User: The target here is a putative transcriptional regulator from a Parcubacteria group bacterium. The chosen site is crowded with positive charge, yet it also has greasy patches and a loop that exposes acid and backbone. A binder has to answer all three at once. The starting point is an antibody Fv, numbered sequentially along each chain.
Target sequence: MSQVISKKTDKKIKNEPVCGKALARGLKIFGDTWTLFIINSLSSGEKRFCELQREVGDLNPVTLTNRLKTLEGEGFIDRKKEAIDKLSVSYLLTKKGRGMLPVLKKIESFAKQYV
Starting heavy and light chains: VH: QVQLVQSGAEVKKPGASVKLSCKASGFTFTDYDMSWVRQAPGQGLEWMGEIDPKKGETNYAQKFQGRVTITADTSTSTAYMELSSLRSEDTAVYYCAREERVYVPSSPRRRYTYFDSWGQGTLVTVSS VL: DIQMTQSPSSLSASVGDKVTITCHASQGVYNYVAWYQQKPGKAPKPLIYAASYLASGVPSRFSGGGSGADYTLTISSLQPEDFATYYCQQVLSLHWTFGQGTKVEIK

Structure prediction before any mutation:
Amino acid sequence: MSQVISKKTDKKIKNEPVCGKALARGLKIFGDTWTLFIINSLSSGEKRFCELQREVGDLNPVTLTNRLKTLEGEGFIDRKKEAIDKLSVSYLLTKKGRGMLPVLKKIESFAKQYV
Amino acid sequence: QVQLVQSGAEVKKPGASVKLSCKASGFTFTDYDMSWVRQAPGQGLEWMGEIDPKKGETNYAQKFQGRVTITADTSTSTAYMELSSLRSEDTAVYYCAREERVYVPSSPRRRYTYFDSWGQGTLVTVSS
Amino acid sequence: DIQMTQSPSSLSASVGDKVTITCHASQGVYNYVAWYQQKPGKAPKPLIYAASYLASGVPSRFSGGGSGADYTLTISSLQPEDFATYYCQQVLSLHWTFGQGTKVEIK
Repeated sequence: MSQVISKKTDKKIKNEPVCGKALARGLKIFGDTWTLFIINSLSSGEKRFCELQREVGDLNPVTLTNRLKTLEGEGFIDRKKEAIDKLSVSYLLTKKGRGMLPVLKKIESFAKQYV
Repeated sequence: QVQLVQSGAEVKKPGASVKLSCKASGFTFTDYDMSWVRQAPGQGLEWMGEIDPKKGETNYAQKFQGRVTITADTSTSTAYMELSSLRSEDTAVYYCAREERVYVPSSPRRRYTYFDSWGQGTLVTVSS
Repeated sequence: DIQMTQSPSSLSASVGDKVTITCHASQGVYNYVAWYQQKPGKAPKPLIYAASYLASGVPSRFSGGGSGADYTLTISSLQPEDFATYYCQQVLSLHWTFGQGTKVEIK
């Protein structure tokens, strides 16, 4: 005799990812190597698209653009017109985006010890 | 001649709300984020939150999330901070401060922040 | 949140003394540090930004230094108007935090 298994009692259905909601949100944004390379590149200051592209290992321009749009849309980077050349734009970490720098430092510290 | 002039002292009972104002002059109000900072008697400075007056975007310290609301009226160049569900430990002087952004020669691509102009402070006393 | 811990909490000094106040961040803050001076009954005033740059109008006896997680404010020759409470602040990322303050008193 089969019991009716409610979809609401199935732990896999309740919009619950494998991890907690905050970690899942973070991994959707930052669970990507290229996104972390972009943030690391911007830690030294504002960069143009081509500078970013070189520093993240010649990432495909479409992919880089999409990553930058996601980071900008989430409020972790800004775009600004360069003061020297008003025709070009630079990318910079926002005060919110700089919050990822300690996270990168902890990844680095862990890798130094165990990897 | 940058000025931040705050509203006058308030006395409130526990459970009430208070809304403080900070009127800016001498600069383009929408070019600068505005912070609110409080200081309980004999204690240090505590950051509460901020607003981008141009976009209306806010960020709040976790301790005040759900109790604090920061707003800005660009037509009057005035920032506001409302704190609800007041308790006696909310007795403090409340400051508004302008967030200046600067570049420096040693790291010309980094944009640093500091609070370059502060209001005079507003005492809020919460007592039964 | 990044914690900022100042040392000492208070000190007594005489006019002409060299005073050093330290600020330890719970993680590296990449020189995103500001320092403020506050006198009783008054709002804080900026002294230092970007760890080592003097704010407008600040006398040259004030200097800032440090890197990584450890920063200092130095007053090379203390003057009567320098008796106040001093605060460091991290401005690397939200939520911004202040040190607990260092009160400099007349000996």
What does each part of this antibody face?

Reply: Every structure and every binding effect discussed here is computed, not measured. In the starting model, heavy D33, E50 and E99 form salt bridges with target K95. Heavy Y103, R109 and R110 work along the target's S43–E46 stretch, and heavy R109 also pairs with target E51. Heavy R111 reaches target D78 and L92. The light chain covers target R98, L101 and P102 through CDR-L1 and CDR-L3, with light L94 and W96 lying against target K95. The starting design is the first running best.

User: Take light Y32F in CDR-L1, which removes only a hydroxyl. How does it fare?

Reply: Light Y32F is predicted to be deleterious. In the starting design, light Y32 lies against target R98. The variant's placement is too uncertain to say what F32 does there, so the contacts don't explain the drop. The running best keeps Y32.

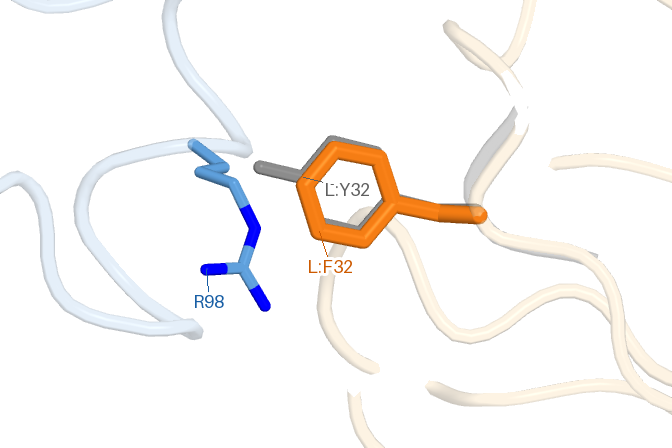
Light Y32F near target R98, with the old side chain in gray, the new one in orange and the target residue in blue. Each close-up shows one of several predicted models, with close polar atoms joined by dashes; some don't hold up in repeat predictions, and the text doesn't count them.

User: What about heavy R109T in CDR-H3, a long charged side chain exchanged for a short polar one?

Reply: That edit is predicted to be neutral. Heavy R109 forms a salt bridge with target E51 and hydrogen-bonds to the backbone of target E46. T109 loses those but hydrogen-bonds through its side chain to the backbone of target S44. The backbone-to-backbone hydrogen bond with target E46 and the packing on G45 and E46 persist. Threonine's small polar side chain may compensate for the missing charge. R109 stays in the running best.

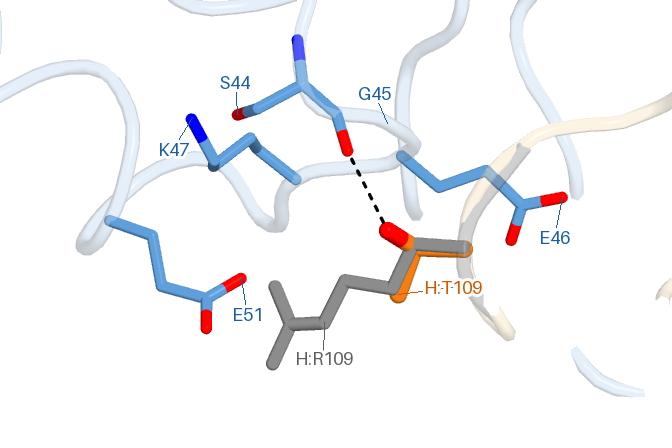
Heavy R109T beside target S44, G45, E46, K47 and E51.

User: Now a pair: heavy R111E in CDR-H3, a charge reversal, plus light Y30F in CDR-L1. What happens?

Reply: Predicted binding is improved, and both edits enter the running best. Heavy R111 had a salt bridge with target D78 and packed on target L92; E111 only grazes target L92 and R98. Light F30 still packs on target L101, as Y30 did. Losing the tyrosine hydroxyl may suit that greasy neighbor, but the pair was tried together, so neither edit can claim the gain. The heavy-chain contacts alone would not have suggested it.

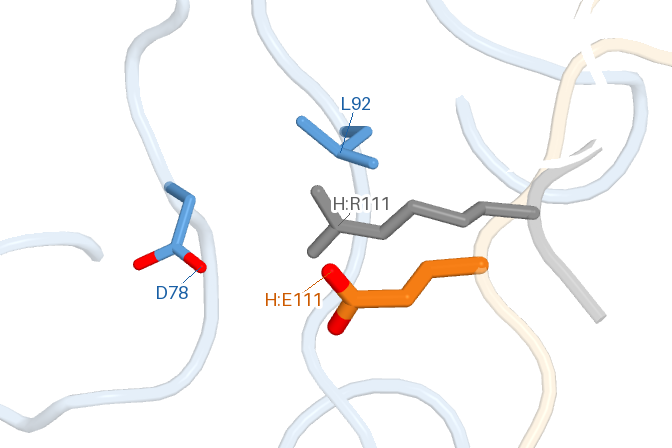
Heavy R111E beside target D78 and L92.

User: On that new running best, how does light S93P in CDR-L3 do?

Reply: It is predicted to destabilize the complex by a large margin. Light S93 makes only slight contact with target G99, so little direct contact was at stake. The position of P93 is not predicted with confidence. Proline is rigid and has no backbone NH, which may disturb this loop. S93 is retained.

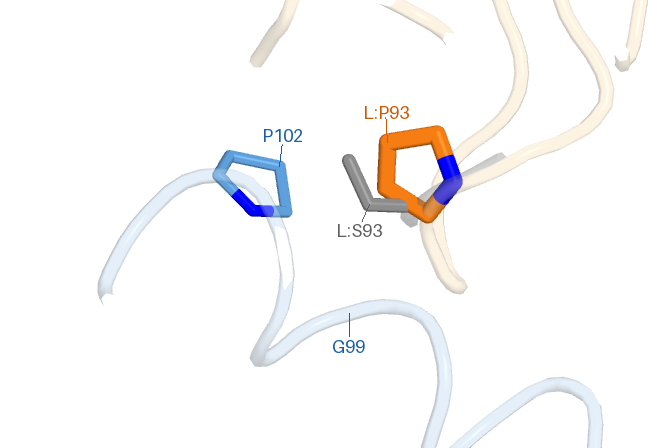
Light S93P beside target G99 and P102.

User: Next is heavy E50G in CDR-H2 plus heavy R109Y in CDR-H3. What is the prediction?

Reply: This variant is predicted to be deleterious, and neither edit is carried forward. Heavy E50 packs on target K95 and forms a salt bridge with it; G50 has no side chain to do either. Heavy Y109 keeps the backbone-to-backbone hydrogen bond with target E46 and packs on target G45 and E46. Losing an acid opposite a lysine is a plausible cost, but this pair cannot show which edit does the harm.

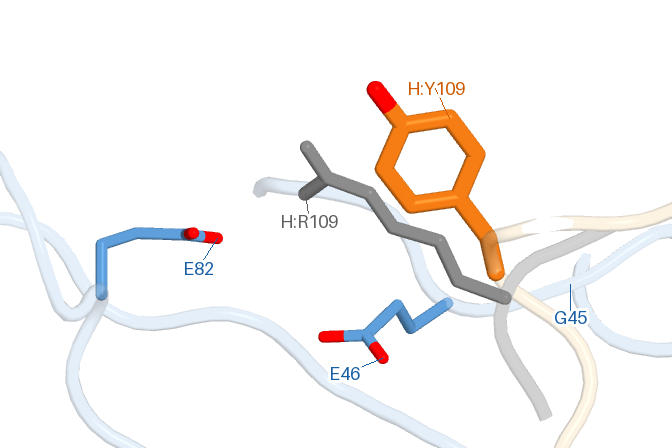
Heavy R109Y, from the variant with heavy E50G, beside target G45, E46 and E82.

User: And light Y32F again, this time with light V91S in CDR-L3?

Reply: The pair is predicted to be neutral. Light F32 still packs on target R98, and S91 keeps the hydrogen bond that V91's backbone makes to target R98. That bond comes from the main chain, which may be why a changed side chain at 91 is tolerated. Light Y32F looked worse alone in the starting design, so its effect may depend on its surroundings. The running best is unchanged.

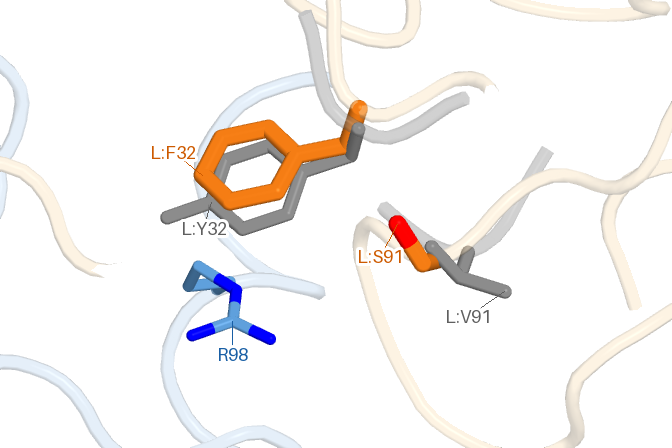
Light Y32F and V91S beside target R98.

User: What does heavy R109Y do on its own, with E50 left in place?

Reply: Predicted binding is reduced, so R109 stays. Y109 packs on target G45 and retains the backbone-to-backbone hydrogen bond with target E46. Tyrosine alone is therefore enough to cost predicted binding, and any added harm from heavy E50G remains unresolved. Since threonine at 109 came out neutral, lost charge is an unlikely full explanation; the ring's bulk may be what suits this loop poorly.

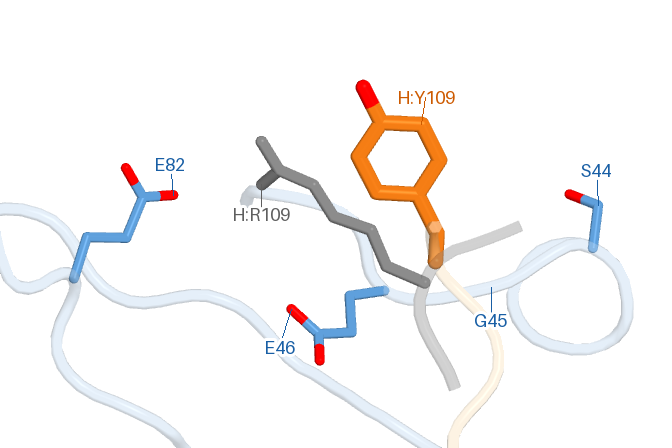
Heavy R109Y beside target S44, G45, E46 and E82.

User: Heavy Y103F, also in CDR-H3, removes another hydroxyl. Does it matter?

Reply: The edit is predicted to be neutral. Heavy Y103 hydrogen-bonds to target E46 and K80 and packs on E46, whereas F103 keeps only a light touch on K80. Those polar contacts may add little net binding, perhaps because burying polar groups has its own cost. Y103 remains in the running best.

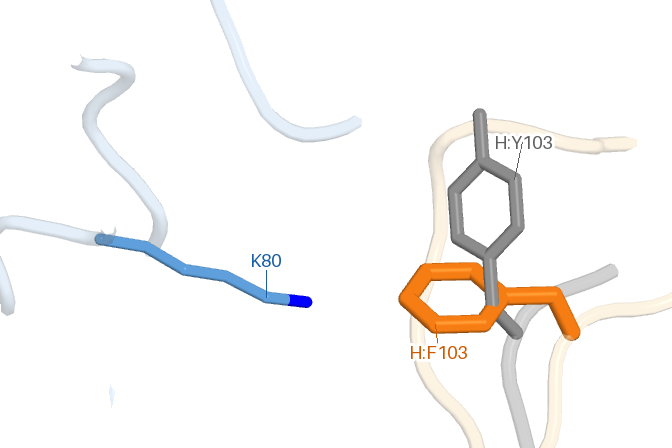
Heavy Y103F near target K80, with the old binder laid onto the new pose.

User: Consider light W96F in CDR-L3, a large aromatic ring exchanged for a smaller one. What is predicted?

Reply: Light W96F is predicted to be beneficial, and F96 joins the running best. Both W96 and F96 pack on target K95. Around the edit, light S93 gains side-chain hydrogen bonds to the backbone of target K95 and G99, and light L94 now packs on target K96. In exchange, heavy Y103 no longer packs on target E46, nor light L92 on target R98. The smaller ring may give the loop room to settle into these contacts.

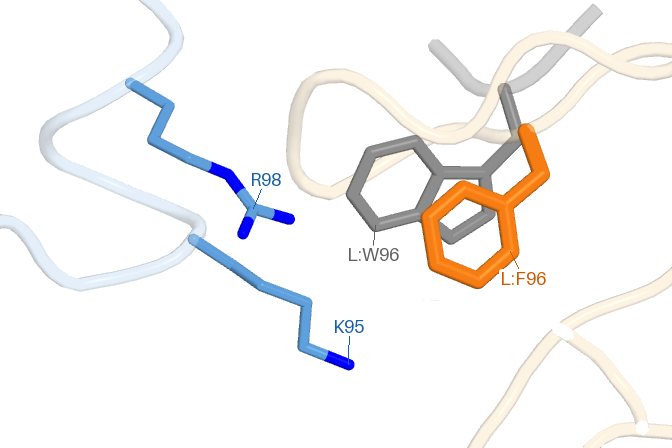
Light W96F beside target K95 and R98.

User: With F96 in place, what about light Q27N plus light Y32H, both in CDR-L1?

Reply: The pair is predicted to be strongly deleterious and is dropped. The edited residues hold their places: N27 still packs on target P102, and H32 on target R98. The changes lie nearby. Heavy E111 loses its backbone hydrogen bond to target R98, light F30 its packing on target P102, and light S93 its hydrogen bond to the backbone of target K95. Light L92 gains packing on target R98. The lost contacts may explain part of the drop, but not which edit causes it.

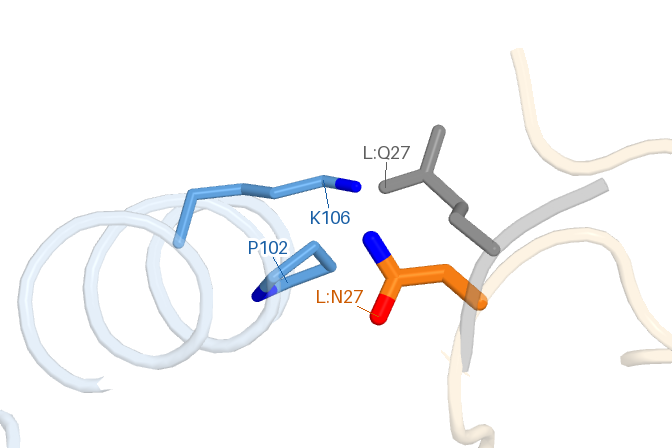
Light Q27N, from the variant with light Y32H, beside target P102 and K106.

User: And light Y32F joined with light L92Y, in CDR-L1 and CDR-L3?

Reply: This one too is predicted to destabilize the complex severely. In the running best, light Y32 packs on target R98, while light L92 packs on target P102 and hydrogen-bonds through its backbone to target R98. Neither new side chain is placed with confidence. Tyrosine is larger and more polar than leucine, which may suit the spot by target P102 poorly, but light L92Y was not tried alone. Both original residues stay.

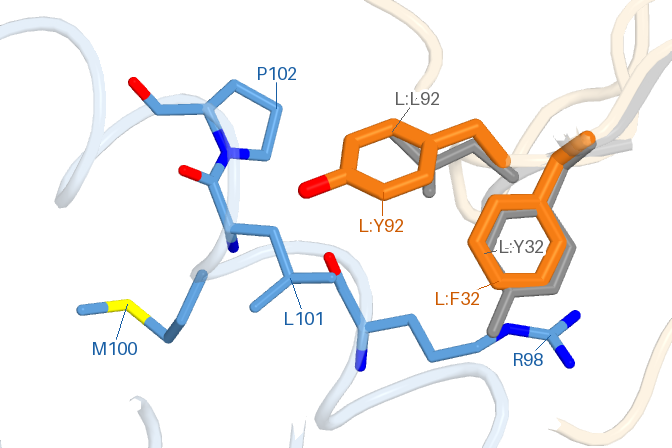
Light Y32F and L92Y near target R98, M100, L101 and P102, with the variant laid onto the earlier design's pose.

User: Heavy R110Y in CDR-H3 trades a positive charge for an aromatic ring. How does it come out?

Reply: Heavy R110Y is predicted to be deleterious. Heavy R110 hydrogen-bonds through its side chain to the backbone of target S43. Y110 does the same with target S43 and S44, and also packs on S43, S44 and G45. It seems to touch more of the target, so the contacts don't explain the loss. The running best keeps R110.

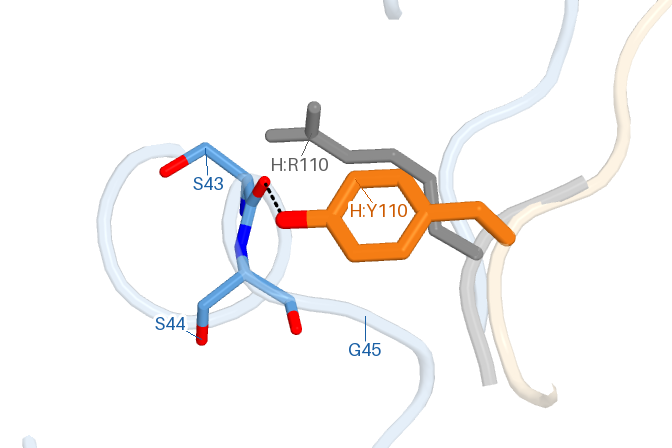
Heavy R110Y beside target S43, S44 and G45.

User: What if light F96 becomes an acid, as light F96D?

Reply: Predicted binding is essentially unchanged. F96 packs on target K95, while D96 makes no lasting contact with the target, and heavy E111 loses its backbone hydrogen bond to target R98. A negative charge in this basic neighborhood may offset the lost packing. F96 remains.

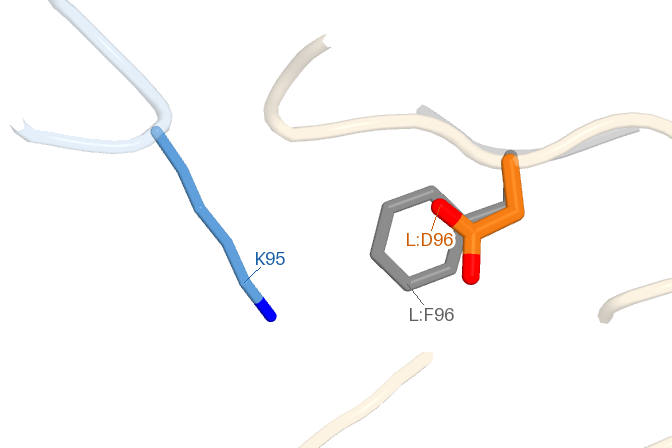
Light F96D beside target K95.

User: Light S93H puts a larger ring in CDR-L3. What is the effect?

Reply: The edit is predicted to be deleterious, so S93 is kept. S93 hydrogen-bonds through its side chain to the backbone of target K95 and G99. H93 gives that up and packs on target R98, G99 and P102 instead. Other contacts shift both ways: heavy Y103 packs on target E46, heavy R110 on S44 and light L92 on R98, but heavy E111 loses its backbone hydrogen bond to R98 and light F30 its packing on P102. Serine's small hydroxyl may simply fit better here than a bulky ring.

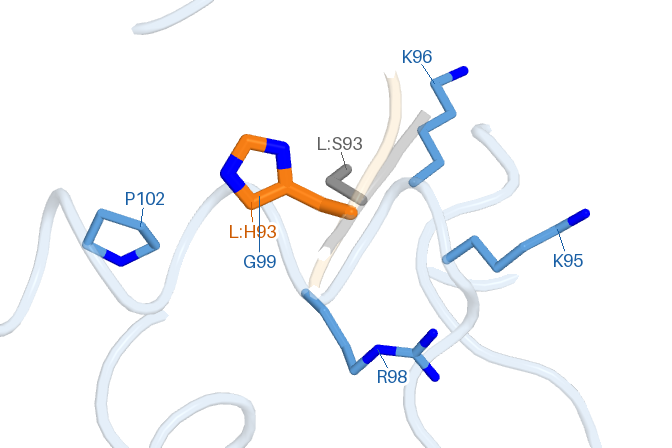
Light S93H beside target K95, K96, R98, G99 and P102.

User: Now heavy V104P plus heavy E111R, both in CDR-H3; the second restores the starting residue at 111. What is predicted?

Reply: The pair is predicted to be beneficial, and both edits enter the running best. Position 104 has no lasting target contact before or after. R111 packs on target L92, which its longer side chain may help it reach, and keeps the backbone hydrogen bond to target R98. Nearby, heavy Y103 regains packing on target E46. Heavy R110 shifts its hydrogen bond from the backbone of target S43 to that of S44 and packs there, while heavy R109 loses packing on G45. The gain cannot be divided between the two edits.

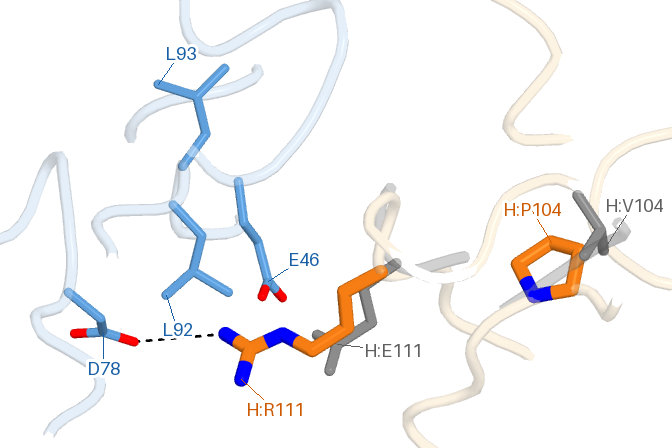
Heavy V104P and E111R beside target E46, D78, L92 and L93.

User: Which design is best overall, and how does it differ from the start?

Reply: That last variant is the overall best, predicted to bind far better than the starting design. It differs by heavy V104P, light Y30F and light W96F; heavy 111 is arginine again.
Final heavy and light chains: VH: QVQLVQSGAEVKKPGASVKLSCKASGFTFTDYDMSWVRQAPGQGLEWMGEIDPKKGETNYAQKFQGRVTITADTSTSTAYMELSSLRSEDTAVYYCAREERVYPPSSPRRRYTYFDSWGQGTLVTVSS VL: DIQMTQSPSSLSASVGDKVTITCHASQGVFNYVAWYQQKPGKAPKPLIYAASYLASGVPSRFSGGGSGADYTLTISSLQPEDFATYYCQQVLSLHFTFGQGTKVEIK

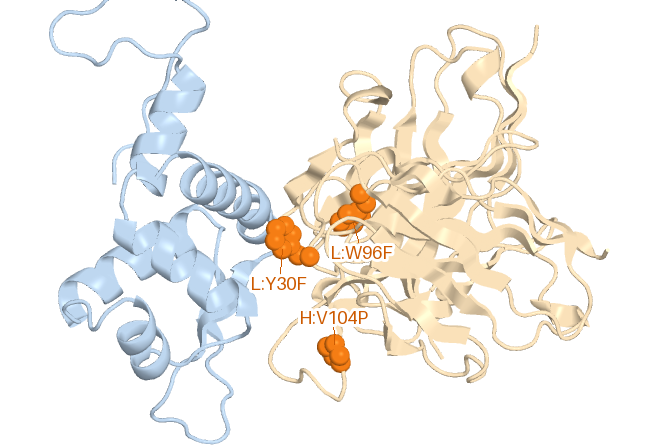
The whole final complex, target in pale blue and binder in pale orange, with the changed side chains at heavy V104P, light Y30F and light W96F as orange spheres.

User: So what does this target want from a binder?

Reply: The predictions favor acids facing target K95, which heavy D33, E50 and E99 supply in the final model. Only E50 was changed, and only alongside heavy R109Y, so the worth of each acid is untested.

Along the target's S43–E46 stretch, they favor arginine at heavy 109, with threonine a neutral substitute, and arginine at heavy 110. Tyrosine is best avoided at either position. Heavy 103 accepts tyrosine or phenylalanine.

On the light chain, position 93 wants a small serine; proline and histidine both reduce predicted binding, proline severely. At 96, phenylalanine is favored over tryptophan, though aspartate does about as well. Tyrosine is the safest choice at 32, since phenylalanine gave mixed results and histidine appeared only in a poor pair. Leucine at 92 suits the greasy surface by target P102, but its replacement was never isolated.

Some questions stay open. Light F30 and heavy P104 each arrived with another edit, and heavy 111 was part of an improved pair both as glutamate and as arginine. Those positions offer promising choices, not firm rules.